# Side-chain preferences of a minibinder for a YokE-like PH domain

The target is a YokE-like PH domain-containing protein from Entomoplasmataceae.

Target sequence: MSLVNTKEYKYLEKLLFENETIKASIVGEIESIAYLVAFTQSRLFLVKKQIDIFVEVQQFGLEEIFDIKINFVGDIFDVVLYVKDKPIIKIDYLEANISKDFSKKLFEAINLWINNI

Starting binder: SPIRVRRYRSPEVDLEIVDTPETLTVVLRNRSNIRLRLAYASALIDALADGGLDGARRMADAIARLQ

Modelled complex:
Amino acid sequence: MSLVNTKEYKYLEKLLFENETIKASIVGEIESIAYLVAFTQSRLFLVKKQIDIFVEVQQFGLEEIFDIKINFVGDIFDVVLYVKDKPIIKIDYLEANISKDFSKKLFEAINLWINNI
Amino acid sequence: SPIRVRRYRSPEVDLEIVDTPETLTVVLRNRSNIRLRLAYASALIDALADGGLDGARRMADAIARLQ
């Protein structure tokens, strides 16, 4: 199933402002739990993937992300995002071929935010 | 083999590269000119996709030489 057809993605679409669009999304692991990780022009969303009907969402402004750490092991990598006054976000087990487009777009969005401030 | 730590700090970039035999960690800290941060992160991920850890390590070494 495409990510756009999941309950997590459809829930996120309801939270978007009128001119806000999801630029990319991926499934990654945060503390050994699968999350839909998605971002827009202005926000990063973490949606816990779980069997029940509840949707757990965390969100952060892209301007709150200041440092990035990338950890490479074999053909996978982890991305660690440092968020002002909040716990770090460590997204684990990103396979390079599947995740590279998402990661590049995320880093570009973070860069654009800082440059426009 | 021991851990190798390389830190580069300039007006343009604040970069740390940590190698072990099995891992490569690159920290791209926020600086005033963050265009390099995007370019380096993109290059490292592309290198991983093309050549695995060895590819990413070669790219990290190339980035280090530019400092």

All structures and effects on binding described here are computed rather than measured, and the predictions may be mistaken.

## The first helix and the neighbouring strand

The first variant combines L38->I, in the binder's first helix, with G52->L, in a loop. L38 rests against target F107 and E108, while G52 only grazes target G74. By the model, this variant is far less likely to bind than the starting design, which remains the reference, the best design so far. No reliable placement on the target emerges. A β-branched side chain may fit poorly at 38, or the loop may need glycine's flexibility.

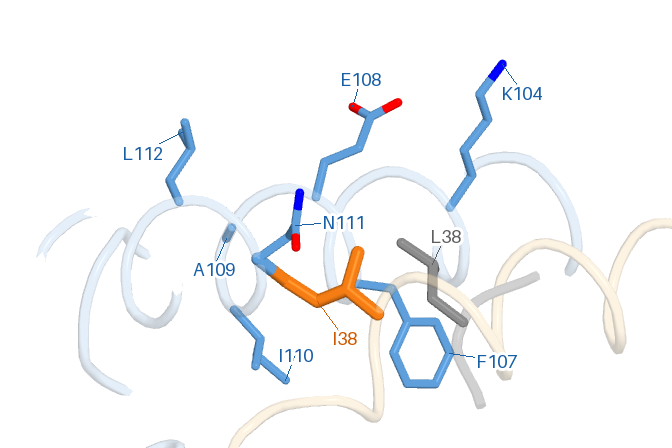
L38->I is shown near target F107, E108 and N111, with the old side chain gray, the new one orange and target residues blue. Each close-up shows one of several predicted models, with close polar atoms joined by dashes; the discussion ignores those that don't recur across predictions.

N30->P, in the third strand, comes with R37->M, in the first helix. Both original residues hydrogen-bond to the backbone of target F66, and the N30 backbone also bonds to target D67. Predicted binding becomes far more likely, making this the new reference. P30 lies against target F66 and D67, M37 meets target I68, and binder L38 gains target I110, although contacts with target V73 and A96 lapse. Nonpolar packing may suit this patch better than the earlier hydrogen bonds, but neither replacement can be credited alone.

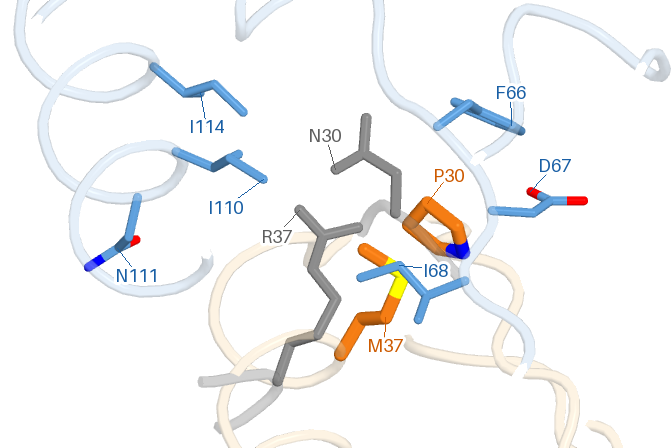
R37->M and N30->P appear beside target F66, D67 and I68.

The next variant carries L48->F and R58->A. L48, late in the first helix, touches target F72, D75, I76 and F77, whereas R58, in the second helix, has no lasting partner on the target. The model finds the pair more likely to bind, and both are carried forward. F48 keeps the same neighbours, while binder T23 regains target V73 and binder M37 reaches target F66. The larger ring plausibly fills this partly aromatic site better, though an indirect contribution from A58 is possible.

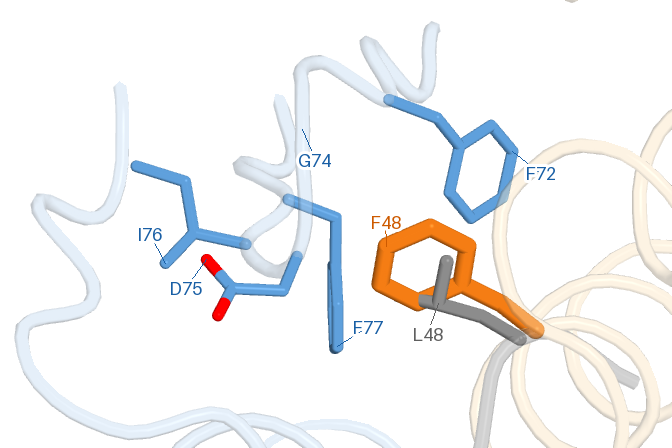
L48->F is drawn among target F72, D75, I76 and F77.

R35->K alters a first-helix residue that hydrogen-bonds to target N115. The modelled likelihood of binding is essentially unchanged, and the reference keeps arginine. Lysine preserves the bond and also leans on target N111, suggesting that either long, basic side chain can serve here.

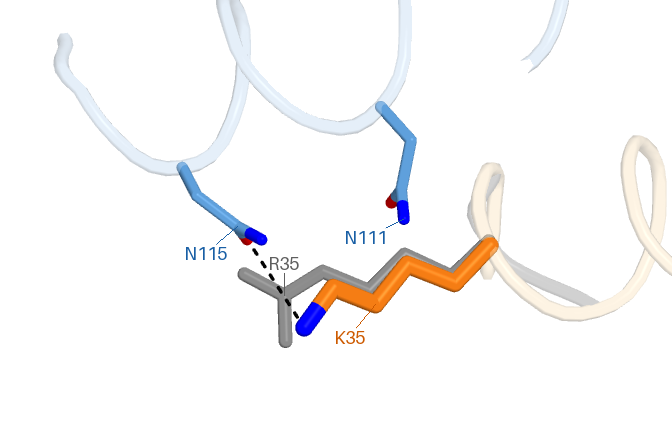
R35->K is shown with target N111 and N115.

At the adjacent position, I34->R replaces a side chain that sits against target I114. This variant is more likely to bind, according to the model, and becomes the reference. Arginine retains I114, adds target F66 and hydrogen-bonds to the backbone of target E63 and I65. Its hydrocarbon stem appears to preserve the packing while its tip reaches carbonyl oxygens, which isoleucine cannot bond to. The gain comes even though binder M37 leaves F66 and binder D46 loses a salt bridge to target K100.

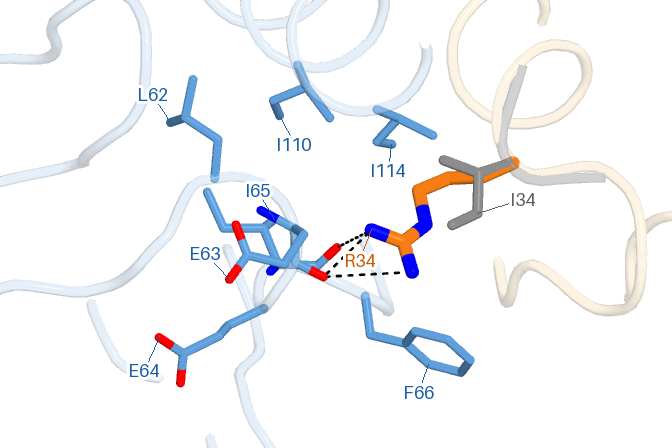
I34->R is seen alongside target E63, I65, F66 and I114.

## The strand edge and the surface around target F72

R29->N and L44->R are introduced together. R29, on the third strand, forms a salt bridge with target D67, and L44, on the first helix, covers target I70 and F72. The model rates binding far less likely, so neither is kept. With no dependable bound structure, the explanation rests on chemistry: asparagine cannot form the salt bridge, and arginine would bring a charge onto a nonpolar surface.

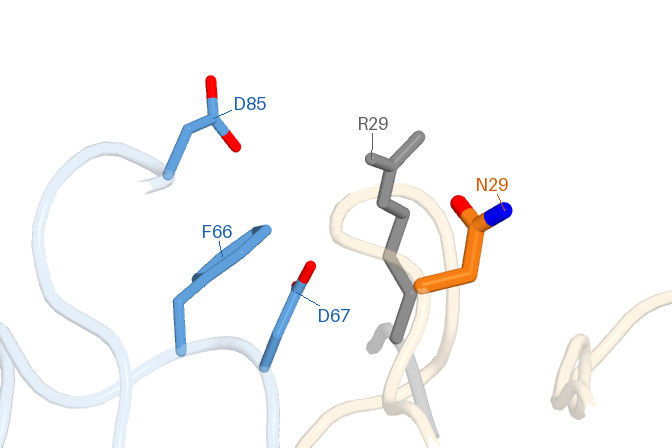
R29->N is laid onto the earlier design's pose, near target F66, D67 and D85.

Another variant pairs L24->K with F48->R. Strand residue L24 both touches target F72 and bonds to its backbone, while F48 lies among target F72, D75, I76 and F77. Binding is predicted to be much less likely, and the reference stands. The model again settles on no convincing complex. Burying charges around F72 is probably costly, even with the acidic D75 nearby.

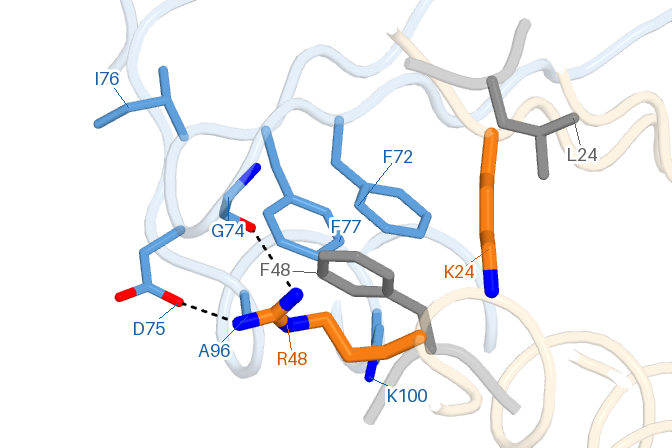
F48->R and L24->K are drawn with target F72, D75, I76 and F77.

## The surface between target F66 and F107

P30->A and L38->F change, respectively, a contact with target F66 and one with target F107, I110 and N111. The result is less likely to bind in the model and is set aside. A30 restores a backbone hydrogen bond to F66, and F38 reaches target I68 but gives up N111. Binder L28 and M37 also gain packing, so the contacts alone do not explain the decline. Proline's rigidity may be missed, or the ring may be too bulky.

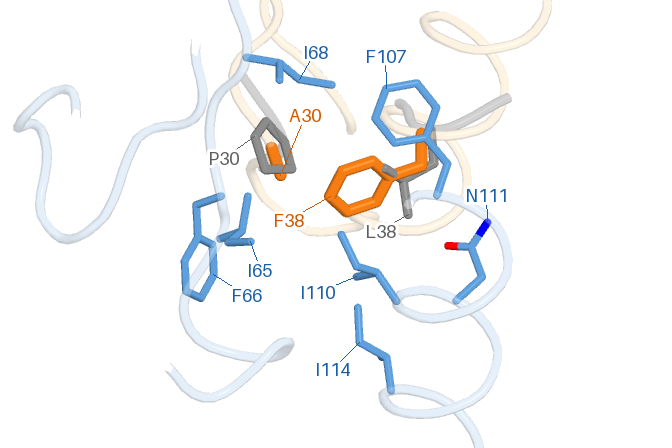
L38->F and P30->A appear near target F66, I68, F107 and I110.

R34->L is then combined with L38->N. R34 bonds to the backbone of target E63 and I65 and lies along F66 and I114, while L38 meets target F107, I110 and N111. The computed chance of binding falls steeply, leaving the reference in place. L34 retains only I114. N38 still touches F107 and N111 and hydrogen-bonds to both, but loses I110. These bonds presumably fail to make up for arginine's reach and leucine's nonpolar surface.

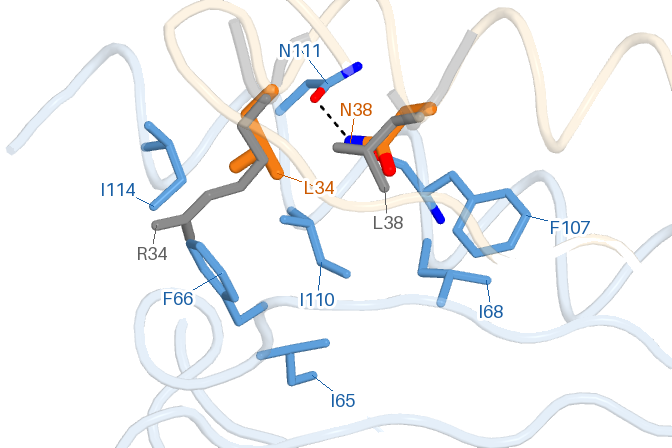
R34->L and L38->N are shown beside target F66, F107, N111 and I114.

In the variant with R35->Q and L38->Y, the affected contacts are the bond from R35 to target N115 and the packing of L38 against the target helix around F107. The model judges it less likely to bind, and it is not adopted. Q35 touches target N111 but lacks the N115 bond. Y38 keeps leucine's partners, adds target I68 and bonds to the backbone of target I65 and F66. Crowding by the ring, or the lost N115 bond, may outweigh these additions.

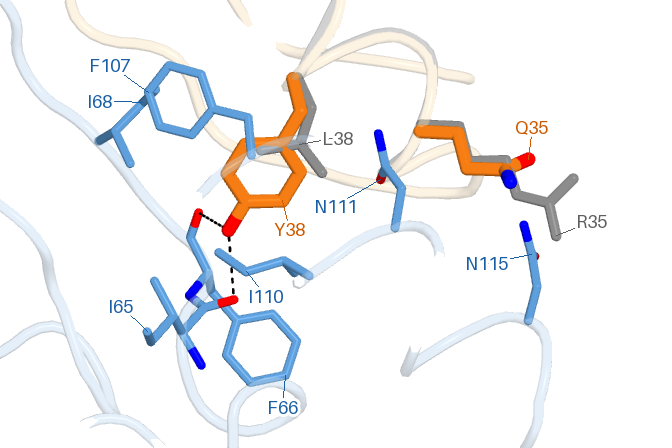
L38->Y and R35->Q are seen with target I65, F66, F107, N111 and N115.

R34->V alone replaces the arginine that spans target E63, I65, F66 and I114. Modelled binding becomes less likely, so arginine stays. Valine touches only I114, although binder D46 recovers its salt bridge to target K100. Like the earlier comparison with isoleucine, this suggests that a short hydrophobic side chain does only part of the job at position 34.

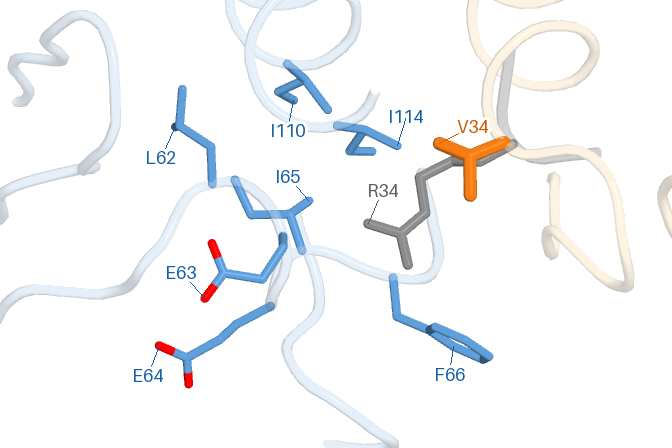
R34->V is drawn near target E63, I65, F66 and I114.

## The paired strands and the adjoining helix face

V26->F and P30->W both lie in the binder's third strand, where V26 pairs with the backbone of target I70 and P30 touches target F66. By the model, this combination is less likely to bind, and the reference is retained. F26 keeps the backbone bond without gaining any packing. W30 touches F66 and bonds to its backbone, and binder M37 also reaches F66. No lost contact accounts for the result, although this variant shares the removal of proline with the A30 variant.

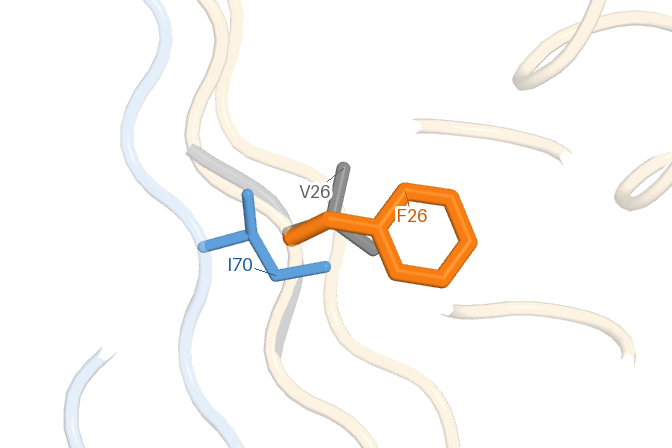
V26->F is shown opposite target I70.

F48->Y and A49->I alter neighbours in the first helix. F48 occupies the site formed by target F72, D75, I76 and F77, and A49 touches target K100. The model finds the variant about as likely to bind as the reference, which is kept. Tyrosine preserves the ring's contacts and bonds to the backbone of target G74 and I76, while I49 adds target A96. The new bonds may merely repay the cost of removing water from the hydroxyl group.

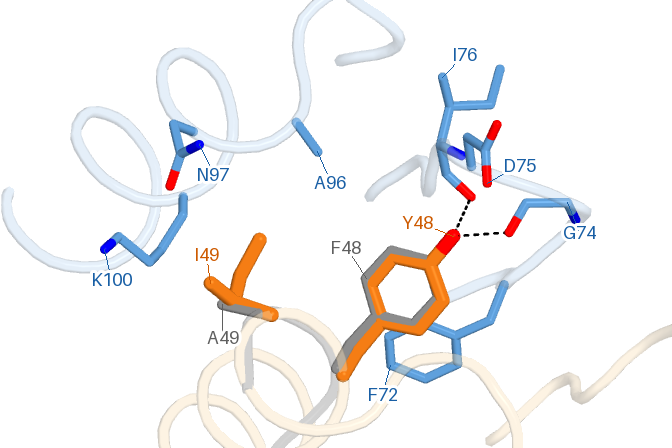
F48->Y and A49->I appear among target F72, G74, I76, A96 and K100.

L28->F changes a strand residue whose backbone pairs with target I68. The predicted likelihood of binding holds steady, and leucine remains. The pairing survives, probably because it depends little on the side chain. Elsewhere, binder S42 gains a bond to target K104, while binder R35 and L53 lose target N115 and F72, respectively.

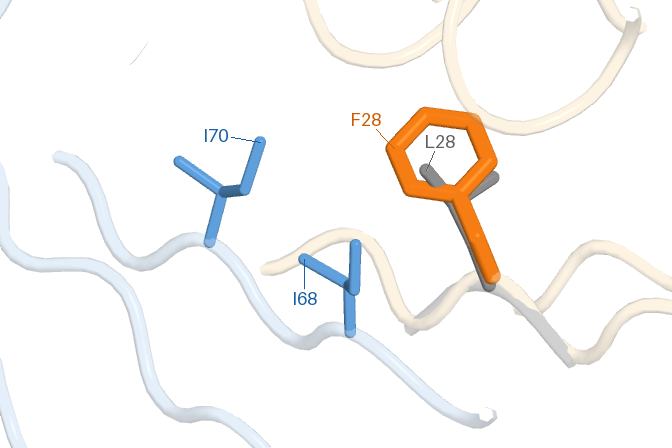
L28->F is drawn beside target I68 and I70.

L24->G accompanies R34->S. L24 engages target F72 through both backbone and side chain, and R34 reaches target E63, I65, F66 and I114. The variant is far less likely to bind, by the model, and is dropped. G24 keeps only the backbone bond, and S34 has no persistent contact. The binder shifts, forming a salt bridge from its R31 to target D67, among other new contacts, while its T23, R35 and M37 lose their partners. Trimming side chains at both ends of the interface may leave too little to hold its orientation.

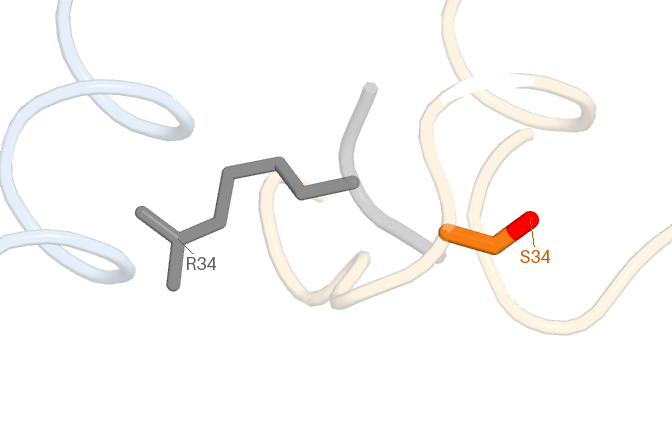
R34->S is shown with the old binder laid onto the new pose and no target residue close enough to draw.

E22->D shortens a loop residue that only brushes target F72, V73 and G74, and A41->S alters a first-helix residue facing target F107. The model makes binding less likely, so the reference is unchanged. Both positions keep their contacts, and binder I45 and F48 even gain some, leaving the cause unclear. Serine may be unfavourable because it puts a hydroxyl against a nonpolar ring and supports a helix less well than alanine.

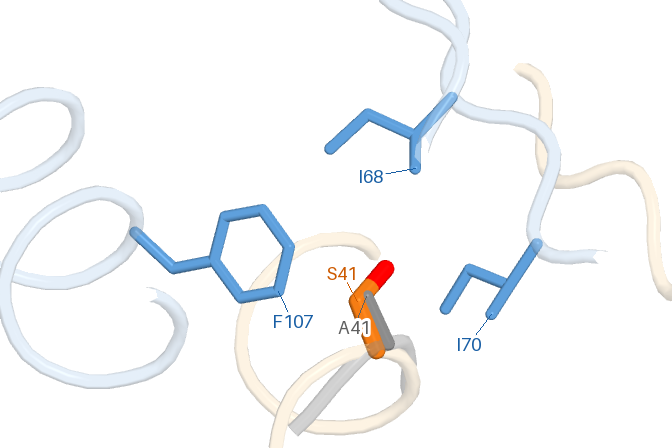
A41->S is seen with target I68, I70 and F107.

## The interface as a whole

The best design overall carries N30->P, I34->R, R37->M, L48->F and R58->A. The model places it confidently on the target and finds it far more likely to bind than the starting design.

Final binder: SPIRVRRYRSPEVDLEIVDTPETLTVVLRPRSNRRLMLAYASALIDAFADGGLDGARAMADAIARLQ

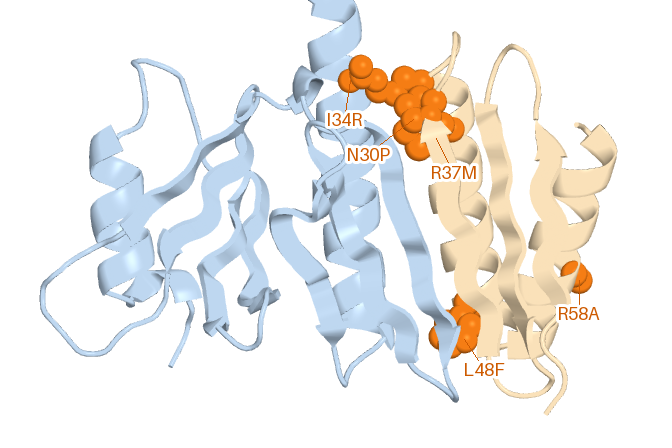
The whole final complex shows the target in pale blue, the binder in pale orange and the side chains that differ from the start as orange spheres.

The predictions favor a binder that pairs its backbone at positions 24, 26 and 28 with target F72, I70 and I68, and covers the adjoining surface with nonpolar side chains. Binder L24, L44, L53, A56 and an aromatic residue at 48 surround target F72, while binder L38, A41 and I45 meet target F107. Near target F66, the favored arrangement is P30 together with M37, plus an arginine at 34 that both packs and bonds to the target backbone. That arginine is the only gain isolated by a single replacement. At the margins, binder R29 and D46 form salt bridges with target D67 and K104, and arginine or lysine at 35 reaches target N115.

The predictions disfavor charges at 24, 44 and 48, shorter side chains at 34, removal of proline at 30, serine at 41, and β-branched, aromatic or polar substitutes for leucine at 38. Except at position 34, these cautions rest on paired replacements and remain tentative. Extra contacts alone do not reliably raise the predicted likelihood of binding, which seems to depend on each side chain matching the size and polarity of its site.